# Mutating a nanobody against a cyanobacterial protein

The target is a putative restriction endonuclease domain-containing protein from Cyanobacteriota.

Target sequence: MSVTVPIQAIELTPGSQIIIPNLSWQEFEQILIDLGEKSSSRITYYRGTLEIMSPLALHERPHRIIADIVKVILDIQGRDWEDFGSTTLKRPEIAGIEPDTCFYIQNADKVKGCTNLDLKQYPPPDLAIEADVTSKTTLDAYEAMGVPEVWIYRSKQLKIYLLSNQGYVEIANSPIFPGLPLTELIPQLVQKAIDEGTSRMLRDLRNQFPQL

Starting nanobody, numbered sequentially along the chain: QVQLQESGGGTVQPGGSLKLSCSAAPELFRWFAEVGWFRQAPGQEREFVAGIELRKGKTYYADSVKGRFTISRDNAMNAVYLQMNSVKAEDTAVYYCAAPLILSSDYSEDYYLYWGQGTQVTVSS

The two are predicted to dock like this:
């Protein structure tokens, strides 16, 4: 005897996840509708596998701080950017994902005026940032979108992944920020923000690195 | 990962002098906010000794070494020096240089990412 419950009746404890295999794209889209705008859960879908994850509050600060650091570095360098946050990225019938945050940098000009991000009309984000547990489904979804660079911040460590012909590979140097020691710098700055305040850390970053 | 190199350690008599050096490859050194010296005696926790901000030259000293030790920098040589004068038996320790990429308000070891392997300083008759 099976029991059916509405998806919105399920309460995930922070940091937990549900994996639902063998879902069609249409079933995935219906779940998105049923969860609605009030859901705090992160959704990832790739070729039939749906992951629903409830983020830990502890993990929300790091990705927000990292996004602020990215903006300040780009501002110091005089570079344009557009932060599209957790905007859902979709490749219909294949993949859907809500990043912790995502940026257009090289393609910033191509998304000016965009109010509805449709990957048939616009390129994918140049950078996606994840501060929570990341699965193979997450990386597969980003690969289907064609996101060239993904940052994963976990356990006070930053790893940088670049999309290659063989999927994502870990790299030491971001092509977006050549020559910057980001895998060492970002964790120190995140910790400084937590210890001393984000606004204080950002002012210190500008003062210590007036040119990048 | 040992990316800083200490040199100059050895044995010195009480009241004597010794100069320690800390260096790194230029491509790494240019990112350092400061260089600090720490020391650890057997059975003791590692303690801060002296530090210097590489851009502004501001120096910091632990109370136990003020007036006796002088820290200096040579950014052209990608090096920092600790001049130890009027040494005491209590200065016997392994001395480490270390560097963070950002300045810290409290000299917490958590901000010091790059460490040398250490150099032994022994003060004995």
């Amino acid at each position: 005897m099976s029991v059916t419950v509405p998806i919105q009746a399920i309460e995930l404890t922070p940091g937990s996840q549900i994996i639902i295999p063998n879902l069609s794209w249409q079933e995935f889209e219906q779940i998105l509708i049923d969860l609605g705008e009030k859901s705090s859960s992160r959704i990832t879908y790739y070729r039939g596998t749906l992951e629903i994850m409830s983020p830990l509050a502890l993990h929300e600060r790091p990705h927000r701080i990292i996004a602020d650091i990215v903006k300040v570095i780009l501002d110091i360098q005089g570079r344009d950017w557009e932060d599209f946050g957790s905007t859902t990225l979709k490749r219909p019938e294949i993949a859907g994902i809500e990043p912790d945050t995502c940026f257009y940098i090289q393609n910033a000009d191509k998304v000016k005026g965009c109010t509805n991000l449709d990957l048939k009309q616009y390129p994918p984000p140049d950078l996606a940032i994840e501060a929570d547990v990341t699965s193979k489904t997450t990386l597969d979804a980003y690969e289907a979108m064609g996101v060239p660079e993904v940052w994963i911040y976990r356990s006070k460590q930053l790893k940088i992944y670049l999309l290659s012909n063989q999927g994502y590979v870990e790299i030491a140097n971001s092509p977006i920020f050549p020559g910057l020691p980001l895998t060492e710098l970002i964790p120190q700055l995140v910790q400084k923000a937590i210890d001393e305040g984000t606004s204080r850390m950002l002012r210190d970053l500008r003062n210590q690195f007036p040119q990048l | 990962q040992v990316q800083l190199q200490e040199s100059g350690g050895g044995t010195v008599q009480p009241g004597g002098s010794l100069k320690l050096s800390c260096s790194a490859a230029p491509e790494l050194f240019r990112w350092f906010a400061e260089v600090g010296w720490f020391r650890q005696a057997p059975g003791q926790e590692r303690e801060f000794v002296a530090g210097i901000e590489l851009r502004k030259g501001k120096t910091y000293y632990a109370d136990s070494v003020k007036g006796r030790f002088t820290i200096s920098r040579d950014n052209a040589m990608n090096a920092v020096y600790l001049q130890m004068n009027s040494v005491k038996a209590e200065d016997t320790a392994v001395y480490y240089c270390a560097a963070p990429l950002i300045l810290s308000s409290d000299y917490s070891e958590d901000y010091y990412l790059y460490w040398g392997q250490g150099t032994q300083v022994t003060v004995s008759s």

All structures and binding effects here are inferred by computation rather than observed in experiments.

## Design 1: L101->N/I102->E/L113->N

The starting nanobody is our first reference. In its CDR3, L101 lies against target P181, E184 and L185, I102 against target Q188, L189 and K192, and L113 against target E184 and Q188. All three become polar.

Predicted affinity for this variant goes down, and no reliable pose emerges. The surface probably needs nonpolar partners, though we cannot blame any one mutation.

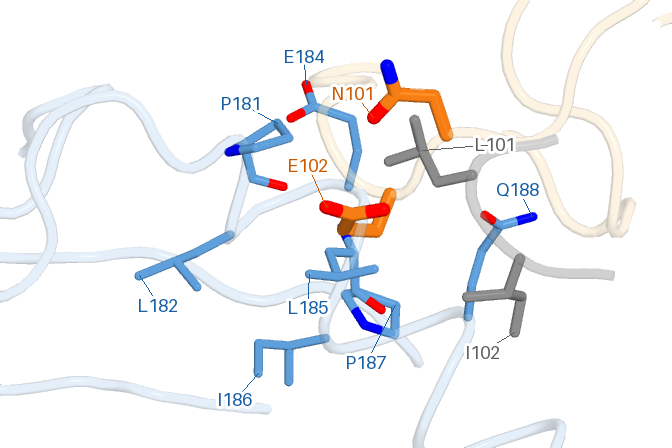
Binder I102->E and L101->N on the reference pose, with old side chains gray, new ones orange, and target residues including P181, L185 and Q188 blue. The close-ups each come from a single predicted structure, whose polar contacts are dashed; only those that persist from model to model count as bonds in the text.

## Design 2: P100->L/L113->F/Y114->W

Three CDR3 side chains grow. P100 grazes target Q188, L113 rests on target E184 and Q188, and binder Y114 also meets that glutamate.

Together, these mutations weaken predicted binding. The nanobody's placement becomes uncertain, perhaps through crowding or loss of the proline's restraint on the loop.

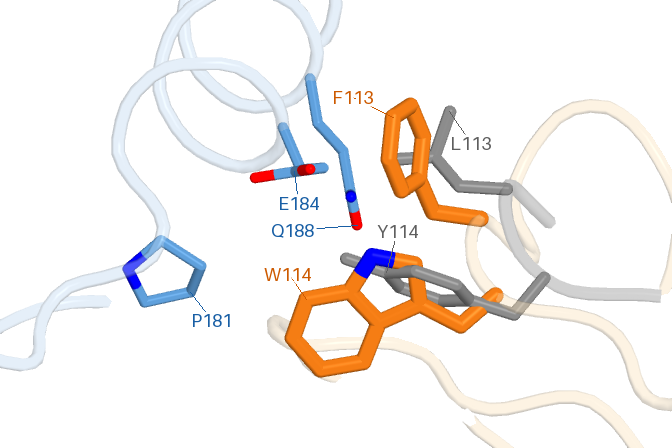
Binder L113->F and Y114->W beside target P181, E184 and Q188.

## Design 3: L101->F/S104->R/Y111->D

Binder L101 sits on target P181, E184 and L185, while binder S104 only brushes target E196. Binder Y111 leans on target K192 and hydrogen-bonds to target D195.

This variant is predicted to bind more weakly than the reference. It has no dependable pose, but an aspartate near target D195 could be repelled, and either larger side chain might fit poorly.

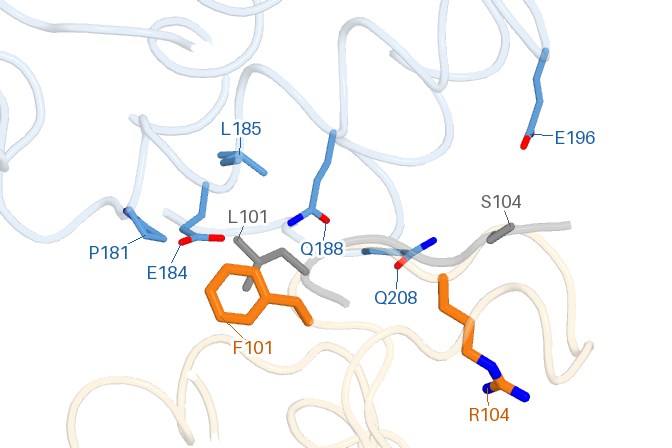
Binder L101->F and S104->R with target L185, Q188, E196 and Q208.

## Design 4: Y111->L

Now binder Y111 changes alone. Besides its side-chain contacts with target K192 and D195, it makes a backbone hydrogen bond to target Q188.

Predicted affinity falls, and the complex is poorly defined. Leucine cannot hydrogen-bond to target D195, but its shape could be the problem just as easily as the missing hydroxyl.

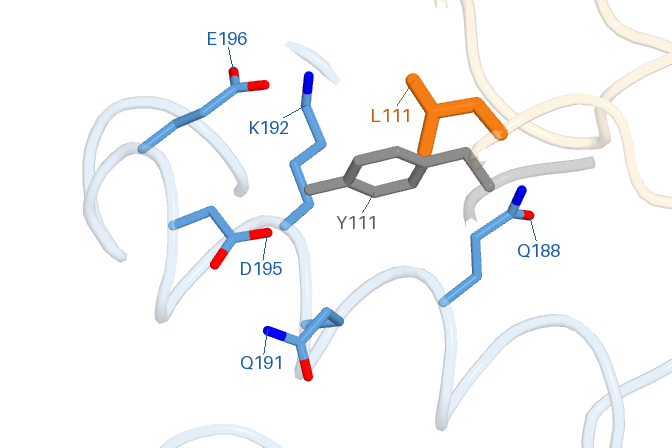
Binder Y111->L near target Q188, K192 and D195.

## Design 5: I102->L

Binder I102, nestled against Q188, L189 and K192 on a target helix, becomes its isomer.

In the model, I102->L weakens binding and leaves no convincing pose. Size and hydrophobicity hardly change, so this position probably reads shape, perhaps preferring a branch at the beta carbon.

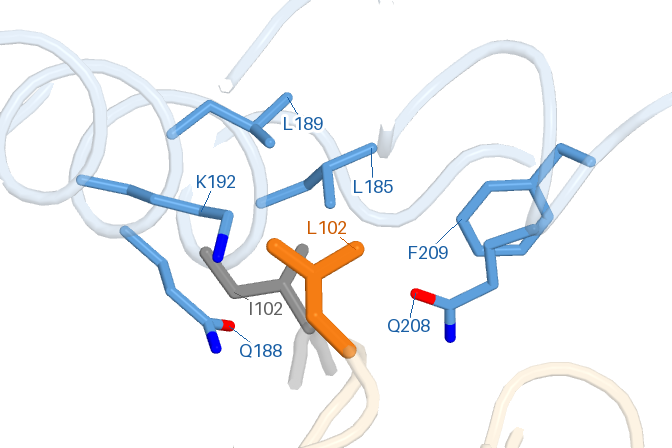
Binder I102->L among target L185, Q188, L189 and K192.

## Design 6: W31->R

W31, in the binder's CDR1, covers target loop residues G179, L180, P181, F209 and L212.

The W31->R variant is expected to bind less well than the reference, and it cannot be placed with confidence. A flexible, charged side chain is likely a poor substitute for a broad ring on this hydrophobic patch.

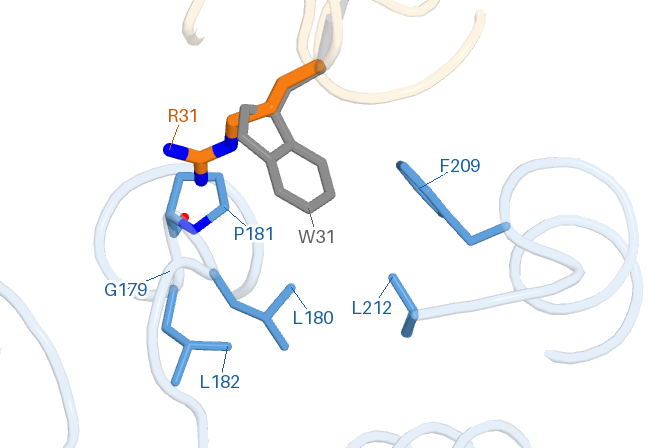
Binder W31->R overlaid on the reference pose, with target L180, P181, F209 and L212.

## Design 7: L103->Q

Binder L103, in CDR3, hydrogen-bonds through its backbone to target K192 and Q208.

Computed affinity for the L103->Q variant drops, with no trustworthy pose. Glutamine offers the same backbone groups, so those contacts do not explain the loss.

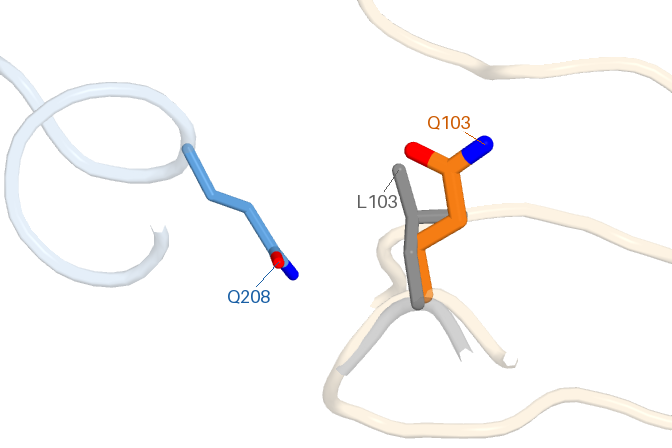
Binder L103->Q next to target Q208.

## Design 8: S105->K

Binder S105, further along CDR3, hydrogen-bonds to target E196.

S105->K leaves predicted binding about as it is. The lysine rests against target E196 without the hydrogen bond and comes close to target R200. Repulsion from that arginine may offset any attraction to the glutamate, and the mutation is not kept.

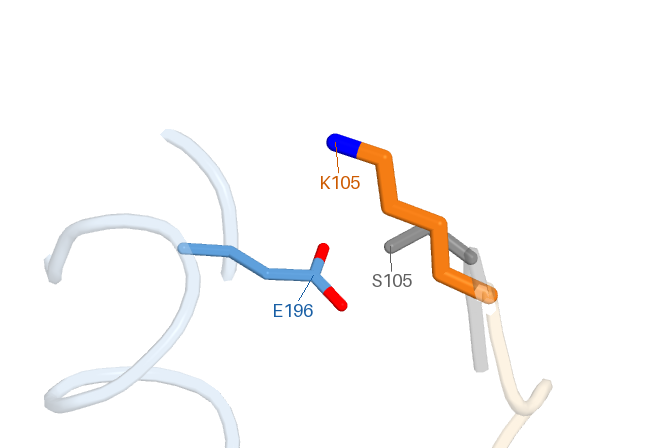
Binder S105->K beside target E196.

## Design 9: L103->V

Binder L103, with its backbone bonds to target K192 and Q208, now becomes a smaller hydrophobic residue.

The L103->V variant is expected to bind about on par with the reference, which stays unchanged. Only the bond to target K192 remains. Set beside glutamine, valine suggests that nonpolar character matters more here than exact size.

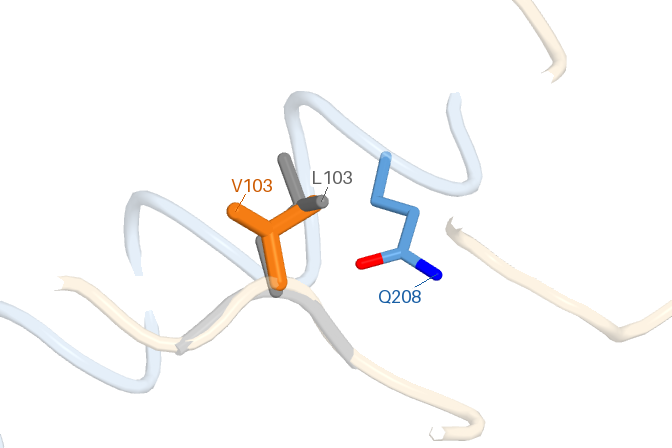
Binder L103->V next to target Q208.

## Design 10: A33->L

A33, in the binder's CDR1, makes only glancing contact with target Q208.

Predicted affinity for the A33->L variant declines, and its binding geometry is unresolved. There may be no room for leucine, either against the target or among the nanobody's own loops.

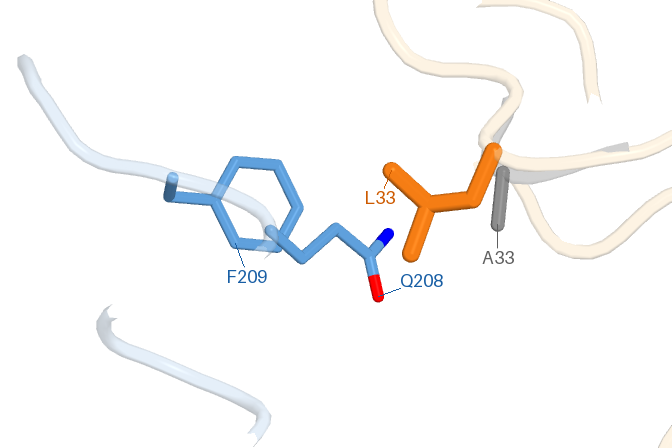
Binder A33->L superimposed on the reference pose, near target Q208 and F209.

## Design 11: I102->V

Binder I102, against target Q188, L189 and K192, loses one carbon.

I102->V strengthens modelled binding, and this design becomes the reference. Valine touches the same target residues, while binder L101 loses contact with target P181. The contacts alone do not explain the gain. Valine keeps the beta branch that leucine and glutamate lack, and its smaller size may seat the loop more comfortably.

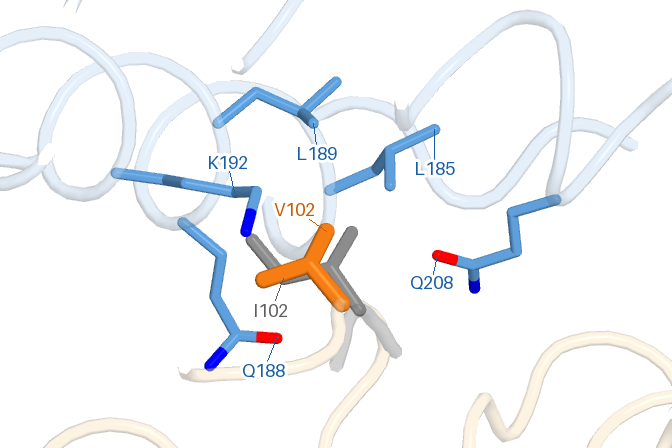
Binder I102->V among target L185, Q188, L189 and K192.

## Design 12: W31->F/R55->T/L103->D

In the new reference, binder W31 covers target L180, P181, F209 and L212. CDR2 residue R55 lies against target Q208 and hydrogen-bonds to its backbone, while the backbone of binder L103 bonds to target K192.

We expect weaker binding than the reference, and the model settles on no clear pose. A smaller ring, a lost arginine contact and a charge at binder position 103 are all plausible causes.

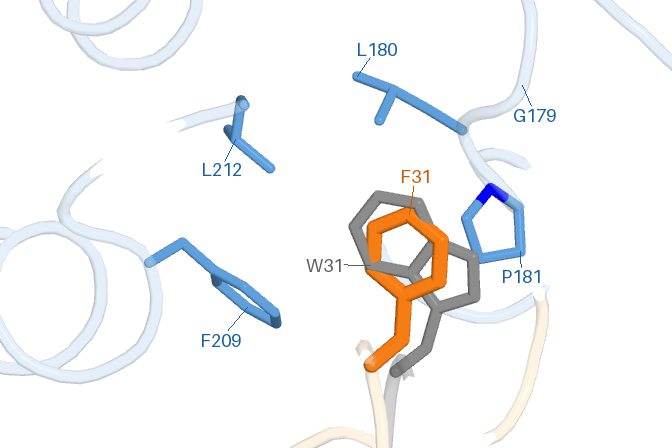
Binder W31->F with target L180, P181, F209 and L212.

## Design 13: P100->R/D110->E/Y111->V

Binder P100 and D110 scarcely reach target Q188. Binder Y111 lies along target K192 and hydrogen-bonds to that residue's backbone, as well as to target Q188 and D195.

Predicted affinity stays about the same, so the reference stands. Binder R100 finds no steady partner, E110 still skims target Q188, and V111 keeps only its backbone bond to that glutamine. Binder R55 gains contact with target N207, and binder L101 regains target P181 but loses its backbone bond to target Q188.

The tyrosine thus looks dispensable in this setting. Valine may suit the position better than leucine does, or the accompanying mutations may compensate.

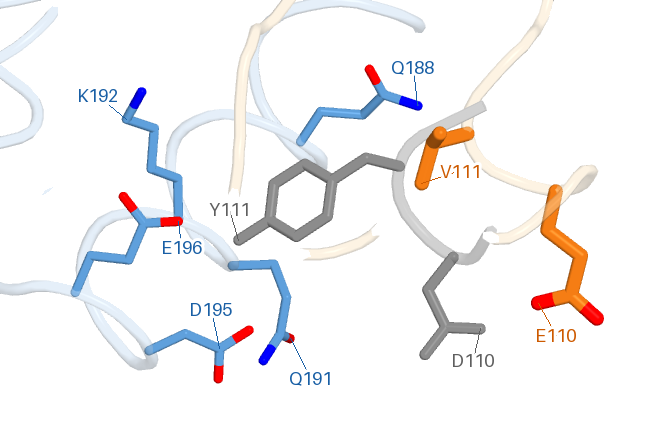
Binder Y111->V and D110->E near target Q188, K192 and D195.

## Design 14: S104->F

Binder S104, in marginal contact with target E196, becomes aromatic.

S104->F greatly strengthens predicted binding and joins V102 in the reference. The ring lies across target Q188, Q191 and K192, while binder Y111 gives up its packing against that lysine. These target residues have polar tips but aliphatic stems, and covering those stems probably accounts for the gain.

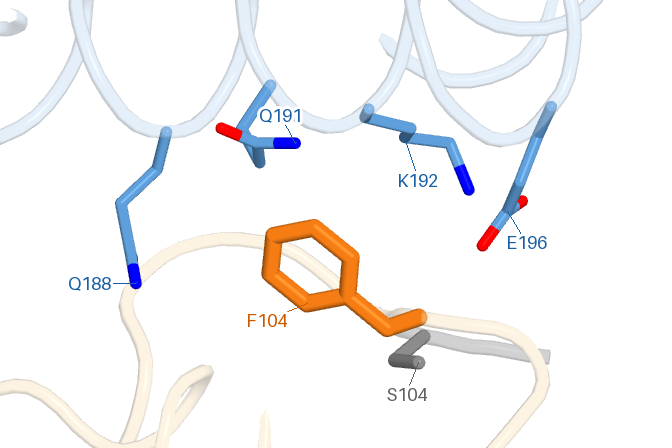
Binder S104->F with target Q188, Q191, K192 and E196.

## Design 15: F29->Y/Y107->H/L113->I

Binder F29 in CDR1 and Y107 in CDR3 have no persistent target contact. Binder L113 rests on target E184 and Q188.

This variant is predicted to bind more strongly than the reference, and all three mutations are kept. Binder I113 has the same partners as the leucine, and Y29 and H107 acquire none. A better fit or a change in loop conformation is possible, but the contacts do not tell us which mutation helps.

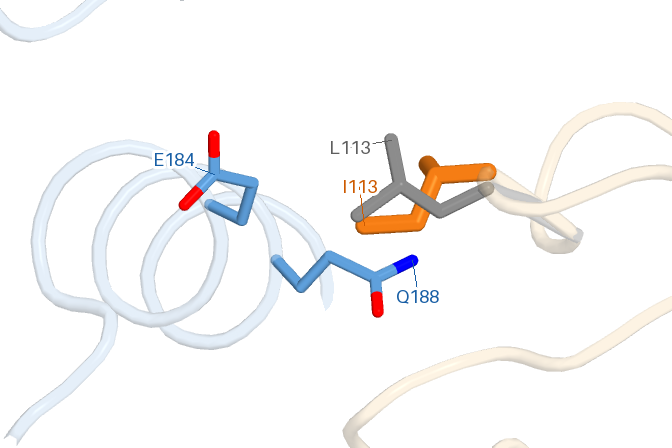
Binder L113->I against target E184 and Q188.

## The best design and what the target wants

Design 15 is the best overall, with far better predicted binding than the start. It carries F29->Y/I102->V/S104->F/Y107->H/L113->I, and its interface is modelled with confidence.

Final sequence: QVQLQESGGGTVQPGGSLKLSCSAAPELYRWFAEVGWFRQAPGQEREFVAGIELRKGKTYYADSVKGRFTISRDNAMNAVYLQMNSVKAEDTAVYYCAAPLVLFSDHSEDYYIYWGQGTQVTVSS

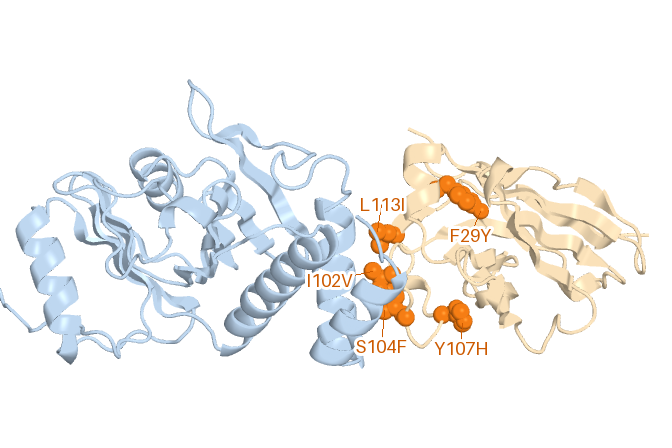
The final complex, with the target pale blue, the binder pale orange and side chains that differ from the start as orange spheres.

The predictions favor a hydrophobic CDR3 face along the target helix from E184 to E196. On the binder, that means leucine at 101, a small beta-branched residue at 102, an aliphatic one at 113 and, above all, phenylalanine at 104. Binder W31 covers the neighboring hydrophobic loops and is best retained.

Backbone hydrogen bonds from binder 101, 103, 105 and 111 support this packing. Position 103 accepts leucine or valine, while S105 and Y111 add side-chain bonds to target E196 and D195 that appear replaceable in some settings.

The predictions argue against arginine at binder 31, leucine at 33 or 102, leucine as a lone mutation at 111, a polar residue at 103, and making 101, 102 and 113 polar together.